The target is a DUF4367 domain-containing protein from Terriglobia, and the sequence used may cover only one domain. Its binding site combines a largely nonpolar patch of helices and short strands with a rim of charged side chains. The binder is a 93-residue minibinder.

Target sequence: MRSMRISFFLVAGMAALWTGCGPDSQPAAAPVAEKVASPKPADDSRFFPKTDLVETKVIDSELMGKKFMPGGTLAHYKRGTVEFDMFVAKTTDGAYLLPDWSKVLTDAKLVASFGGYYGTDAGRPVFVFARGKWIVGIAGLQEKDADAEARVLANRIE

Starting binder sequence: QKELLKIVVEAIKDKDGEPFLKVIVEDIETGKKQTIIYPYDPSYGAYHKDIGKFFVYEVLKDDREIIDRIKMEAKLYISEEGNEAIKVNVYLV

In silico complex, binder last:
């Protein structure tokens, strides 16, 4: 039986040593028969604040271009010259996907107040956290502004 | 089913009244404990059952096979010091 000794000391080291999420970590597909219609994600745009909202879009799978992500809803915002996105996706357990995010974000920083991460994805800032069955995030804002928007968004989830 | 670890997240304040999360991780087999202190802003609605699960997944993030074989039991309680806390017991199935 493997003890937890290896994982236990990672907290003291605070290095993101995780590599690649499993490509098959997607929410469970329907069982054996692919002929069973896979459910499309619902339009969850109701969660998104309306101020500066340009458009919303339902994405069938791999939200934010990540293989570990399910489908979900995107919102695009424009505030002056600044453009940013919000995203939300329903799954069995939103927090289950956060380790995968911690591995793909560069310079990922633990955000204890939300139970999530802030980092960059190909140079783009990403703030991601979970609420119940929801994996939720903001892309394109620097940490201070993302923090402010995350407060608003978190209170609208549920 | 075998208990692997116990995680306690407690909302505390330092001597100056600044809020922190105290996270205690116990390896059940060895009895070893680690304590980590994180800055914390309670205005984010921060005392939520998801915070306990987040720390379980953070601790186990290098071992996907274990993550896929665990069950968690989470309890909210008030500590002896009067602080809000969550305890998560983690079992390998």
């Amino acid at each position: 039986m493997r003890s937890m000794r290896i994982s236990f000391f990672l907290v003291a080291g605070m290095a993101a040593l995780w590599t690649g999420c499993g490509p098959d970590s997607q929410p469970a597909a329907a069982p054996v028969a692919e002929k069973v219609a896979s459910p499309k994600p619902a339009d969850d745009s109701r969660f998104f604040p309306k101020t500066d909202l340009v458009e919303t879009k339902v994405i069938d799978s791999e939200l934010m271009g990540k293989k570990f992500m399910p489908g979900g809803t995107l919102a695009h915002y424009k505030r002056g010259t600044v453009e940013f996105d919000m995203f939300v996706a329903k799954t069995t357990d939103g927090a289950y996907l956060l380790p995968d995010w911690s591995k793909v974000l560069t310079d990922a920083k633990l955000v204890a107040s939300f139970g999530g991460y802030y980092g960059t994805d190909a140079g783009r800032p990403v703030f991601v956290f979970a609420r119940g069955k929801w994996i939720v995030g903001i892309a394109g804002l620097q940490e201070k502004d993302a923090d402010a928007e995350a407060r608003v968004l978190a209170n609208r989830i549920e | 089913q075998k208990e692997l670890l116990k995680i306690v997240v407690e909302a505390i304040k330092d001597k100056d009244g600044e809020p922190f999360l105290k996270v205690i991780v116990e390896d059940i087999e060895t009895g070893k404990k680690q304590t980590i202190i994180y800055p914390y802003d309670p205005s984010y609605g921060a005392y939520h059952k998801d915070i306990g699960k987040f720390f379980v997944y953070e601790v186990l993030k290098d071992d996907r096979e274990i993550i896929d074989r665990i069950k968690m039991e989470a309890k909210l309680y008030i500590s002896e010091e009067g602080n809000e806390a969550i305890k998560v017991n983690v079992y390998l199935v």

In the starting model, the binder's first helix lays Phe54 against target Leu98, Leu110 and Gly115 to Tyr117, while its second helix meets target Tyr96 and Asp100. A binder loop reaches target Ser113 and Arg151. All structures and binding outcomes here are computed, not measured. Each variant is made from the baseline, the best design so far, and its mutations are carried forward only if it becomes the new baseline.

## Variant 1

Once p.Leu21Ile and p.Gln34Met are introduced, the predicted interaction with the target weakens sharply. In the baseline, binder strand residues Leu21 and Gln34 rest against target Ala112 and Phe8, respectively, and the glutamine hydrogen-bonds to the Phe8 backbone. Methionine lacks the amide for that bond, but the variant has no reliable pose from which to judge either mutation.

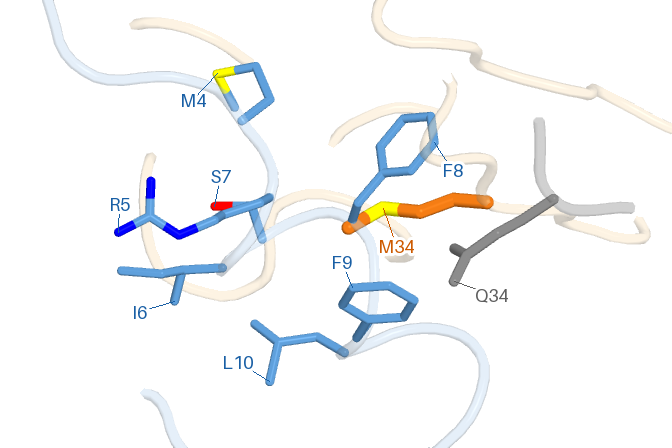
Mutation p.Gln34Met near target Phe8, overlaid on the baseline pose, with the old side chain gray, the new one orange and target residues blue. Here and below, any dashes link polar atoms that lie close in one sampled model; the description keeps to bonds found in a majority of the models.

## Variant 2

On this prediction, p.Lys32Val with p.Arg64Tyr would make binding much weaker. Binder Arg64, in the second helix, forms a salt bridge with target Asp100 and both packs and hydrogen-bonds with target Tyr96. Tyrosine only grazes target Lys103, and the binder shifts, bringing its Tyr40 against target Ser113. Strand position 32 makes no stable contact in either form, so the lost arginine is the likelier cause.

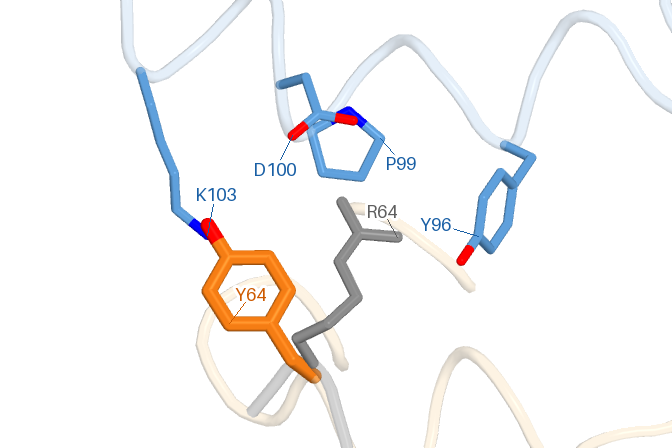
Mutation p.Arg64Tyr with target Tyr96, Pro99, Asp100 and Lys103.

## Variant 3

Introducing p.Asp16Asn, p.Ile36Asn and p.Tyr44Ala into the binder greatly lowers its predicted affinity. Only loop residue Tyr44 has steady baseline contacts, with target Ser113, Phe114 and Arg151, and the variant cannot be placed with confidence. Asparagine suits a strand less well than isoleucine and might disturb the binder's fold at position 36, although the three effects cannot be separated.

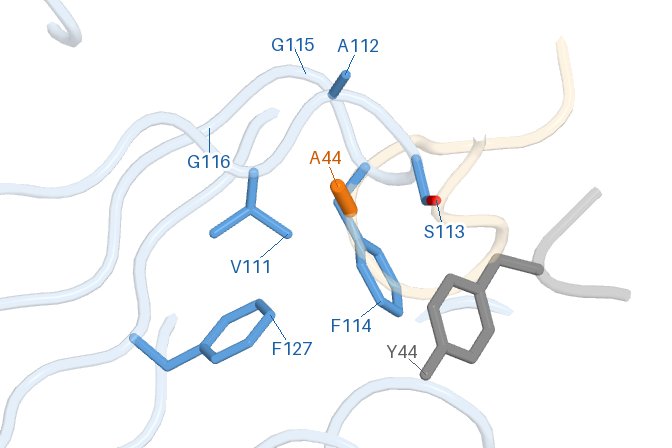
Mutation p.Tyr44Ala near target Ser113 and Phe114, overlaid on the baseline pose.

## Variant 4

Under p.Tyr57Phe and p.Asp68Arg, the interface is expected to become much weaker. Binder Tyr57, in the first helix, hydrogen-bonds to target Asp93, and binder Asp68, in the second, to target Tyr96. No dependable pose emerges for the variant. Phenylalanine lacks the hydroxyl and arginine replaces an acceptor with a long cation, so both bonds are plausibly lost.

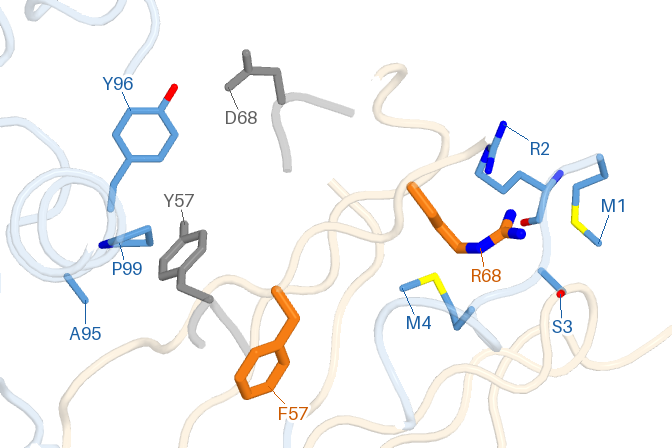
Mutations p.Tyr57Phe and p.Asp68Arg near target Ala95, Tyr96 and Pro99, overlaid on the baseline pose.

## Variant 5

Once p.Tyr44Phe and p.Asp63Val are introduced, the predicted interaction persists at about the same strength, and the baseline stands. Binder Phe44 gives up the tyrosine's contacts with target Ser113, Phe114 and Arg151, while loop position 63 remains unengaged. In the shifted pose, binder Leu4 meets target Ile6 and binder Tyr47 meets target Ala154. Either these gains compensate, or the tyrosine contributes little overall.

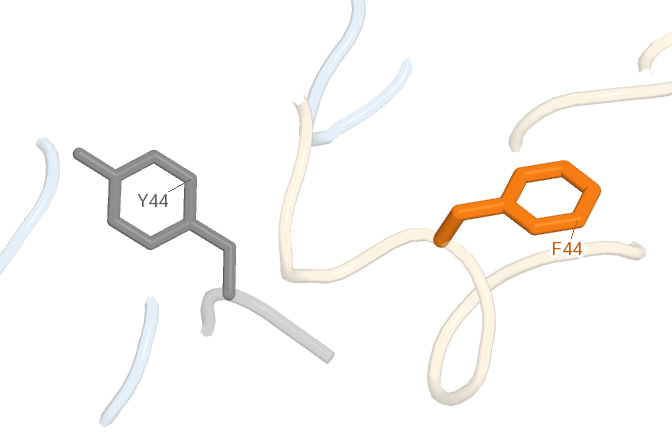
Mutation p.Tyr44Phe, with the earlier binder overlaid on the new pose and no target residue near enough to draw.

## Variant 6

On this prediction, p.Tyr38Arg with p.Pro39Thr would make binding far weaker. In the binder's third strand, Tyr38 covers target Leu110 and Ala112, while Pro39 brushes target Ala112 and Ser113. The variant's placement is uncertain. A charge probably suits this nonpolar surface poorly, and removing proline may also loosen the adjoining loop.

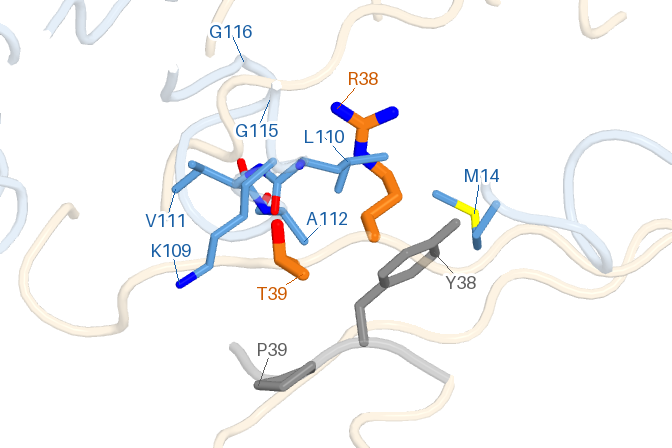
Mutations p.Tyr38Arg and p.Pro39Thr near target Leu110 and Ala112, overlaid on the baseline pose.

## Variant 7

Introducing p.Lys2Ile, p.Tyr38Phe and p.Arg64Leu markedly lowers the binder's computed affinity, leaving no trustworthy pose. Binder Lys2 has no steady contact to lose, and Phe38 retains a ring that could cover target Leu110 and Ala112. Leucine cannot reproduce the arginine's polar bonds to target Tyr96 and Asp100, making it a plausible but unisolated cause.

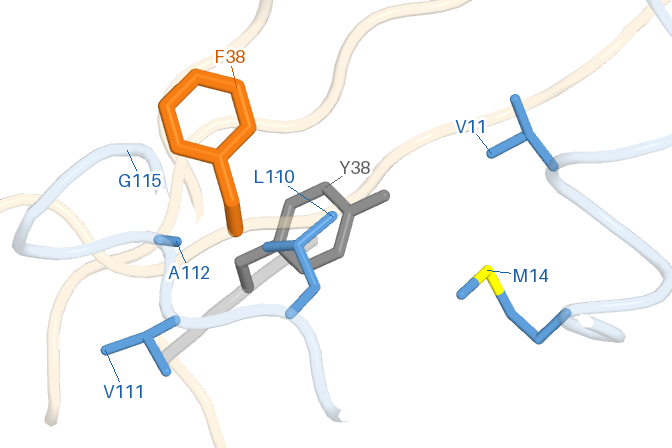
Mutation p.Tyr38Phe near target Leu110 and Ala112, overlaid on the baseline pose.

## Variant 8

Under p.Leu4Tyr, p.Asp50Leu and p.Arg64Val, the modelled interface becomes much weaker. Binder strand position 4 leaves target Met4, and first-helix position 50 loses both target Arg131 and a hydrogen bond to the target Gly132 backbone. Binder Val64 merely skims target Lys103 instead of holding Tyr96 and Asp100. The pose shifts and binder Ile51 meets target Gly115, apparently too little to offset these losses.

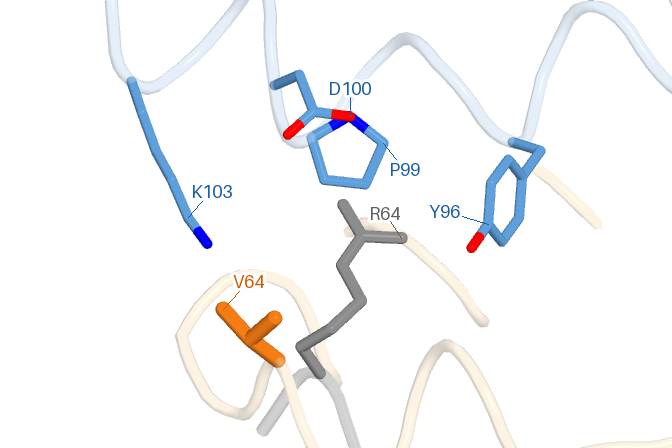
Mutation p.Arg64Val with target Tyr96, Pro99, Asp100 and Lys103.

## Variant 9

Once p.Leu21Ile, p.Tyr57Trp and p.Arg64Lys are introduced, the predicted interaction weakens greatly. Baseline Tyr57 fits against target Ala95, Tyr96 and Pro99 while bonding to Asp93, an arrangement that bulkier tryptophan may not match. The other mutations alter branching beside target Ala112 and shorten the cation facing target Asp100. Without a credible pose, the cause remains unresolved.

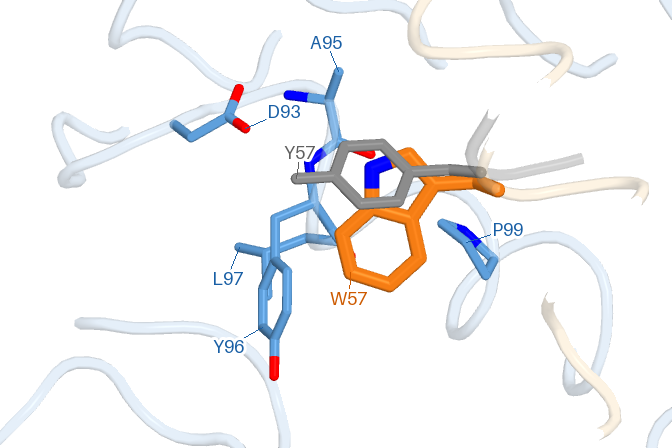
Mutation p.Tyr57Trp near target Asp93, Ala95, Tyr96 and Pro99, overlaid on the baseline pose.

## Variant 10

On this prediction, p.Tyr44Ala, p.Val59Ala and p.Asn89Asp would make binding much stronger, and all three enter the baseline. Binder Ala44 loses target Arg151 but still touches Ser113 and Phe114, and its backbone now hydrogen-bonds to target Arg131. As the pose shifts, binder Tyr40 also settles against target Ser113. Helix position 59 remains marginal to the interface, and strand position 89 makes no steady contact.

A smaller residue may let the loop seat differently, but no single mutation can be credited. Because p.Tyr44Ala also occurs in variant 3, the accompanying mutations evidently matter.

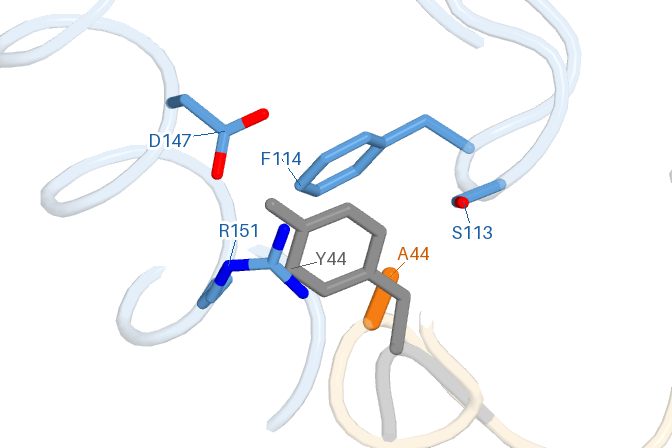
Mutation p.Tyr44Ala with target Ser113, Phe114, Asp147 and Arg151.

## Variant 11

Introducing p.Val8Ile and p.Ile51Leu raises the binder's predicted affinity, and both are carried forward. Binder strand position 8 has no stable target contact before or after. In the first helix, Leu51 adds target Phe114 to its glancing contacts with Ala112, Ser113 and Gly115, and binder Lys53 regains packing against target Asp93. A subtle reseating of the helix may be responsible, although the contacts explain the gain only weakly.

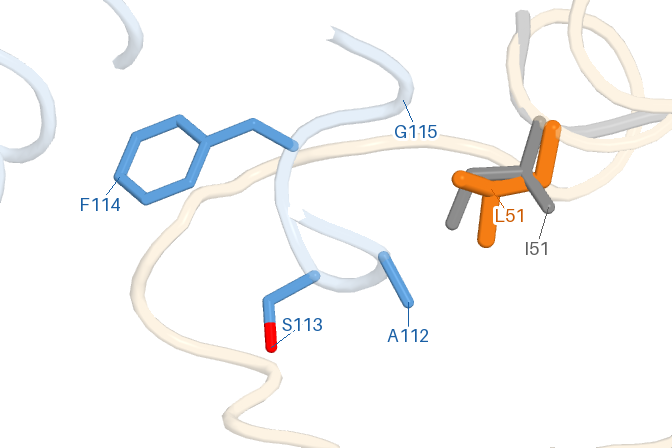
Mutation p.Ile51Leu with target Ala112, Ser113, Phe114 and Gly115.

## Variant 12

Under p.Phe54Trp and p.Glu58Tyr, the interface is predicted to become far weaker. In the binder's first helix, Trp54 trades target Tyr117 for Ala112 and hydrogen-bonds to the target Gly115 backbone. Binder Tyr58 still touches target Leu110 and Tyr117 but lacks the glutamate's hydrogen bond to the latter. The added bulk may displace the binder, since its Leu21 and Asp50 lose their packing with target Ala112 and Arg131, respectively.

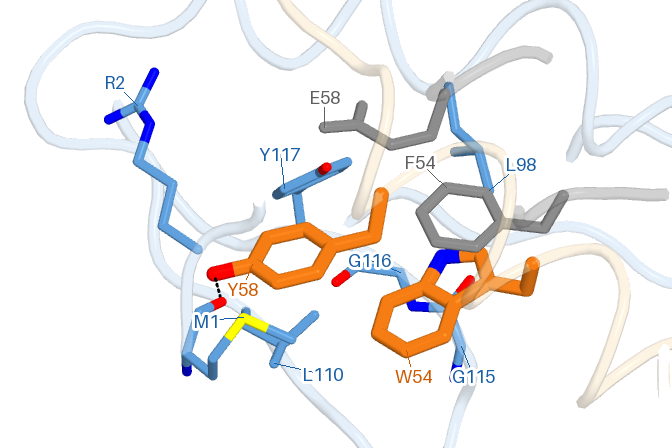
Mutations p.Phe54Trp and p.Glu58Tyr with target Leu98, Leu110, Gly115 and Tyr117.

## Variant 13

Once p.Leu21Tyr, p.Phe54Ala and p.Arg64Lys are introduced, the computed interaction weakens severely. Binder Ala54 reaches only target Gly115, giving up Leu98, Leu110, Gly116 and Tyr117. Binder Tyr21 still meets target Ala112, and binder Lys64 keeps the bridge to target Asp100 but loses Tyr96. As the pose shifts, the backbones of binder Ser43 and Ala44 lose their bonds to target Asn155 and Arg131. Uncovering the nonpolar patch probably accounts for much of the decline.

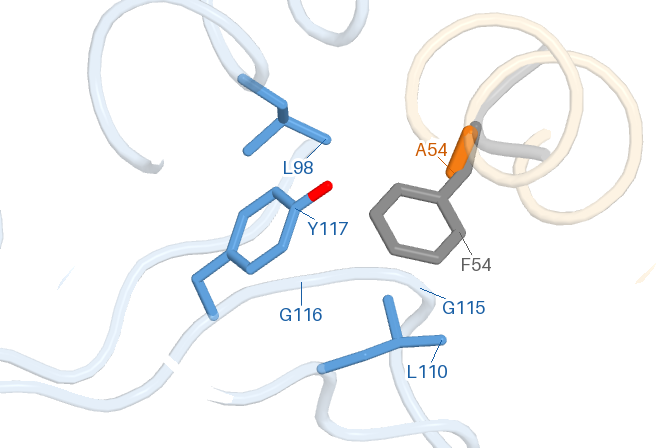
Mutation p.Phe54Ala with target Leu98, Leu110, Gly115, Gly116 and Tyr117.

## Variant 14

On this prediction, p.Glu58Pro with p.Ala59Val would make binding much weaker, and no pose is well supported. Binder Glu58 lies against target Leu110 and hydrogen-bonds to target Tyr117. Proline removes the carboxylate and tends to break helices, so it is a likelier cause than valine, which restores the starting residue.

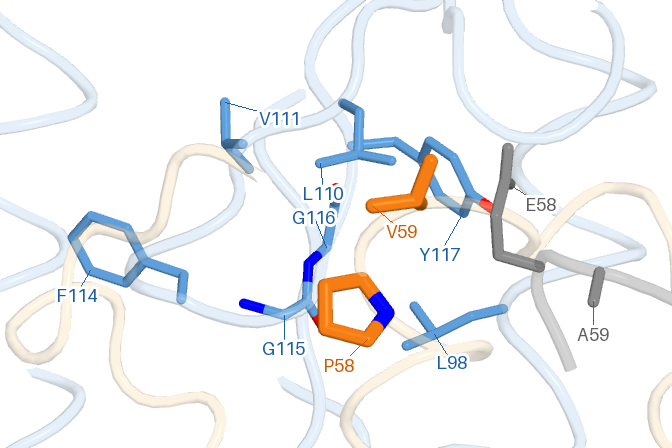
Mutations p.Glu58Pro and p.Ala59Val near target Leu110 and Tyr117, overlaid on the baseline pose.

## Variant 15

Introducing p.Lys32Glu, p.Tyr38Phe and p.Arg64Lys lowers the binder's expected affinity. Binder position 32 loses a faint contact with target Ser3, while Phe38 preserves packing against target Leu110 and Ala112. Binder Lys64 retains the salt bridge to target Asp100 and touches target Tyr96, but no longer bonds to its backbone. That loss may contribute, as may a shift that costs binder Asp41 its packing with target Arg151.

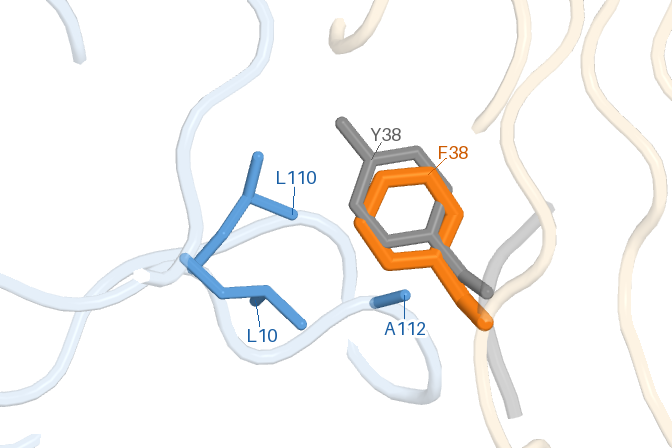
Mutation p.Tyr38Phe with target Leu10, Leu110 and Ala112.

## Variant 16

Under p.Asp50Ile, p.Lys53Ile and p.Tyr57Glu, the modelled interface becomes far weaker. These first-helix residues supply the baseline's hydrogen bond to target Gly132 and its salt bridge and hydrogen bond to target Asp93. The variant cannot be positioned reliably. Removing lysine while adding glutamate plausibly turns attraction to that aspartate into repulsion.

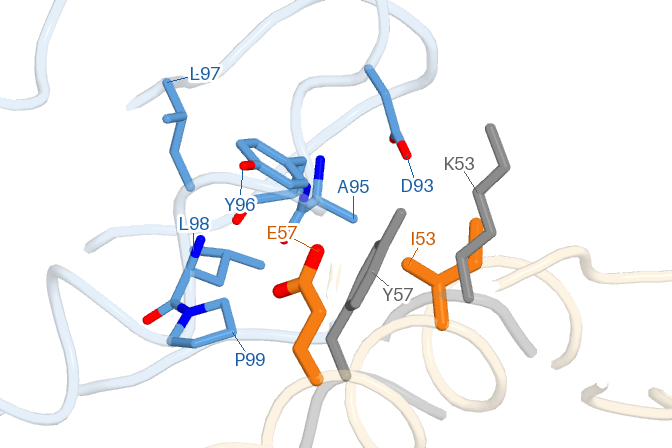
Mutations p.Tyr57Glu and p.Lys53Ile near target Asp93, Ala95 and Tyr96, overlaid on the baseline pose.

## Variant 17

Once p.Leu21Met, p.Asp50Glu and p.Arg64Phe are introduced, the predicted interaction weakens sharply. Binder Met21 scarcely reaches target Ala112, and binder Glu50 keeps the bond to target Gly132 but loses Arg131. Binder Phe64 lies against target Tyr96 and Pro99 without the arginine's polar bonds. In the shifted pose, binder Asp62 bonds to target Ser7, while the binder loop loses packing with target Arg151 and its bond to Asn155. Several losses probably add together.

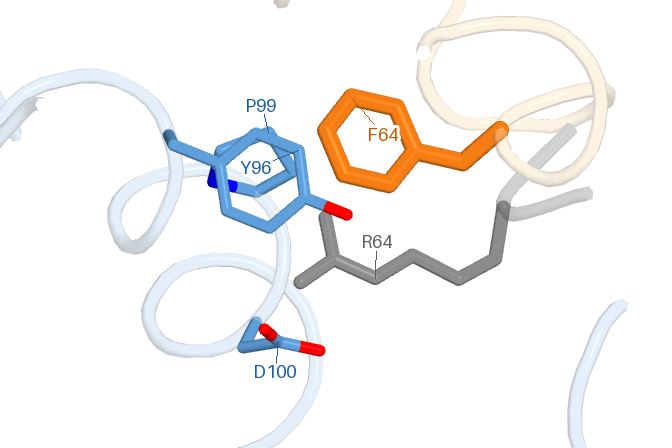
Mutation p.Arg64Phe with target Tyr96, Pro99 and Asp100.

## Final design and target preferences

The best design is variant 11, which carries p.Val8Ile, p.Tyr44Ala, p.Ile51Leu, p.Val59Ala and p.Asn89Asp. Its interface is modelled with confidence, and its predicted binding is far stronger than that of the starting design.

Final binder sequence: QKELLKIIVEAIKDKDGEPFLKVIVEDIETGKKQTIIYPYDPSAGAYHKDLGKFFVYEALKDDREIIDRIKMEAKLYISEEGNEAIKVDVYLV

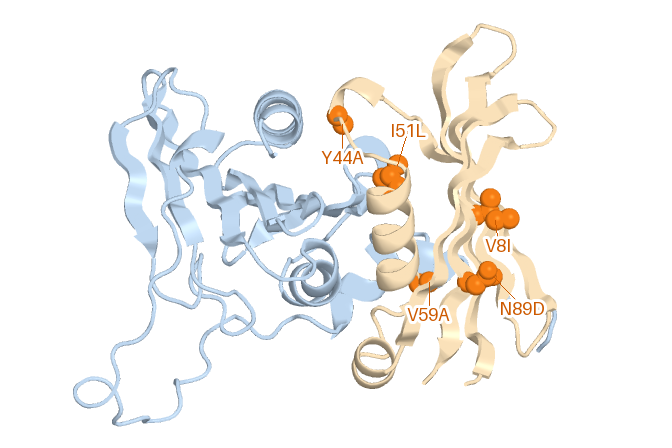
The final complex, with the target pale blue, the binder pale orange and side chains that differ from the start as orange spheres.

Since every variant combines mutations, preferences at single positions are inferences. The predictions favor a nonpolar centre, with binder Phe54 over target Leu98, Leu110 and Gly115 to Tyr117, where the glycines leave room for a ring. Binder Leu21, Phe55 and an aromatic residue at position 38 extend this cover across target Leu110 and Ala112.

Around that centre, the predictions favor closely matched polar groups. Binder Lys53 and Tyr57 pair with target Asp93, binder Asp50 with target Gly132, binder Glu58 with target Tyr117, and binder Asp41 with target Arg151. Binder Arg64, Ile67 and Asp68 gather around target Tyr96, with the arginine also bridging to target Asp100. Every variant that replaces this arginine, even with lysine, is predicted to bind less well.

The modelled gains come from changes outside these anchors, in combinations that include alanine at binder position 44 and leucine at 51. The predictions disfavor shrinking or enlarging binder Phe54, exchanging polar anchors for hydrophobic residues, placing a charge at position 38 or 57, and putting proline in the first helix.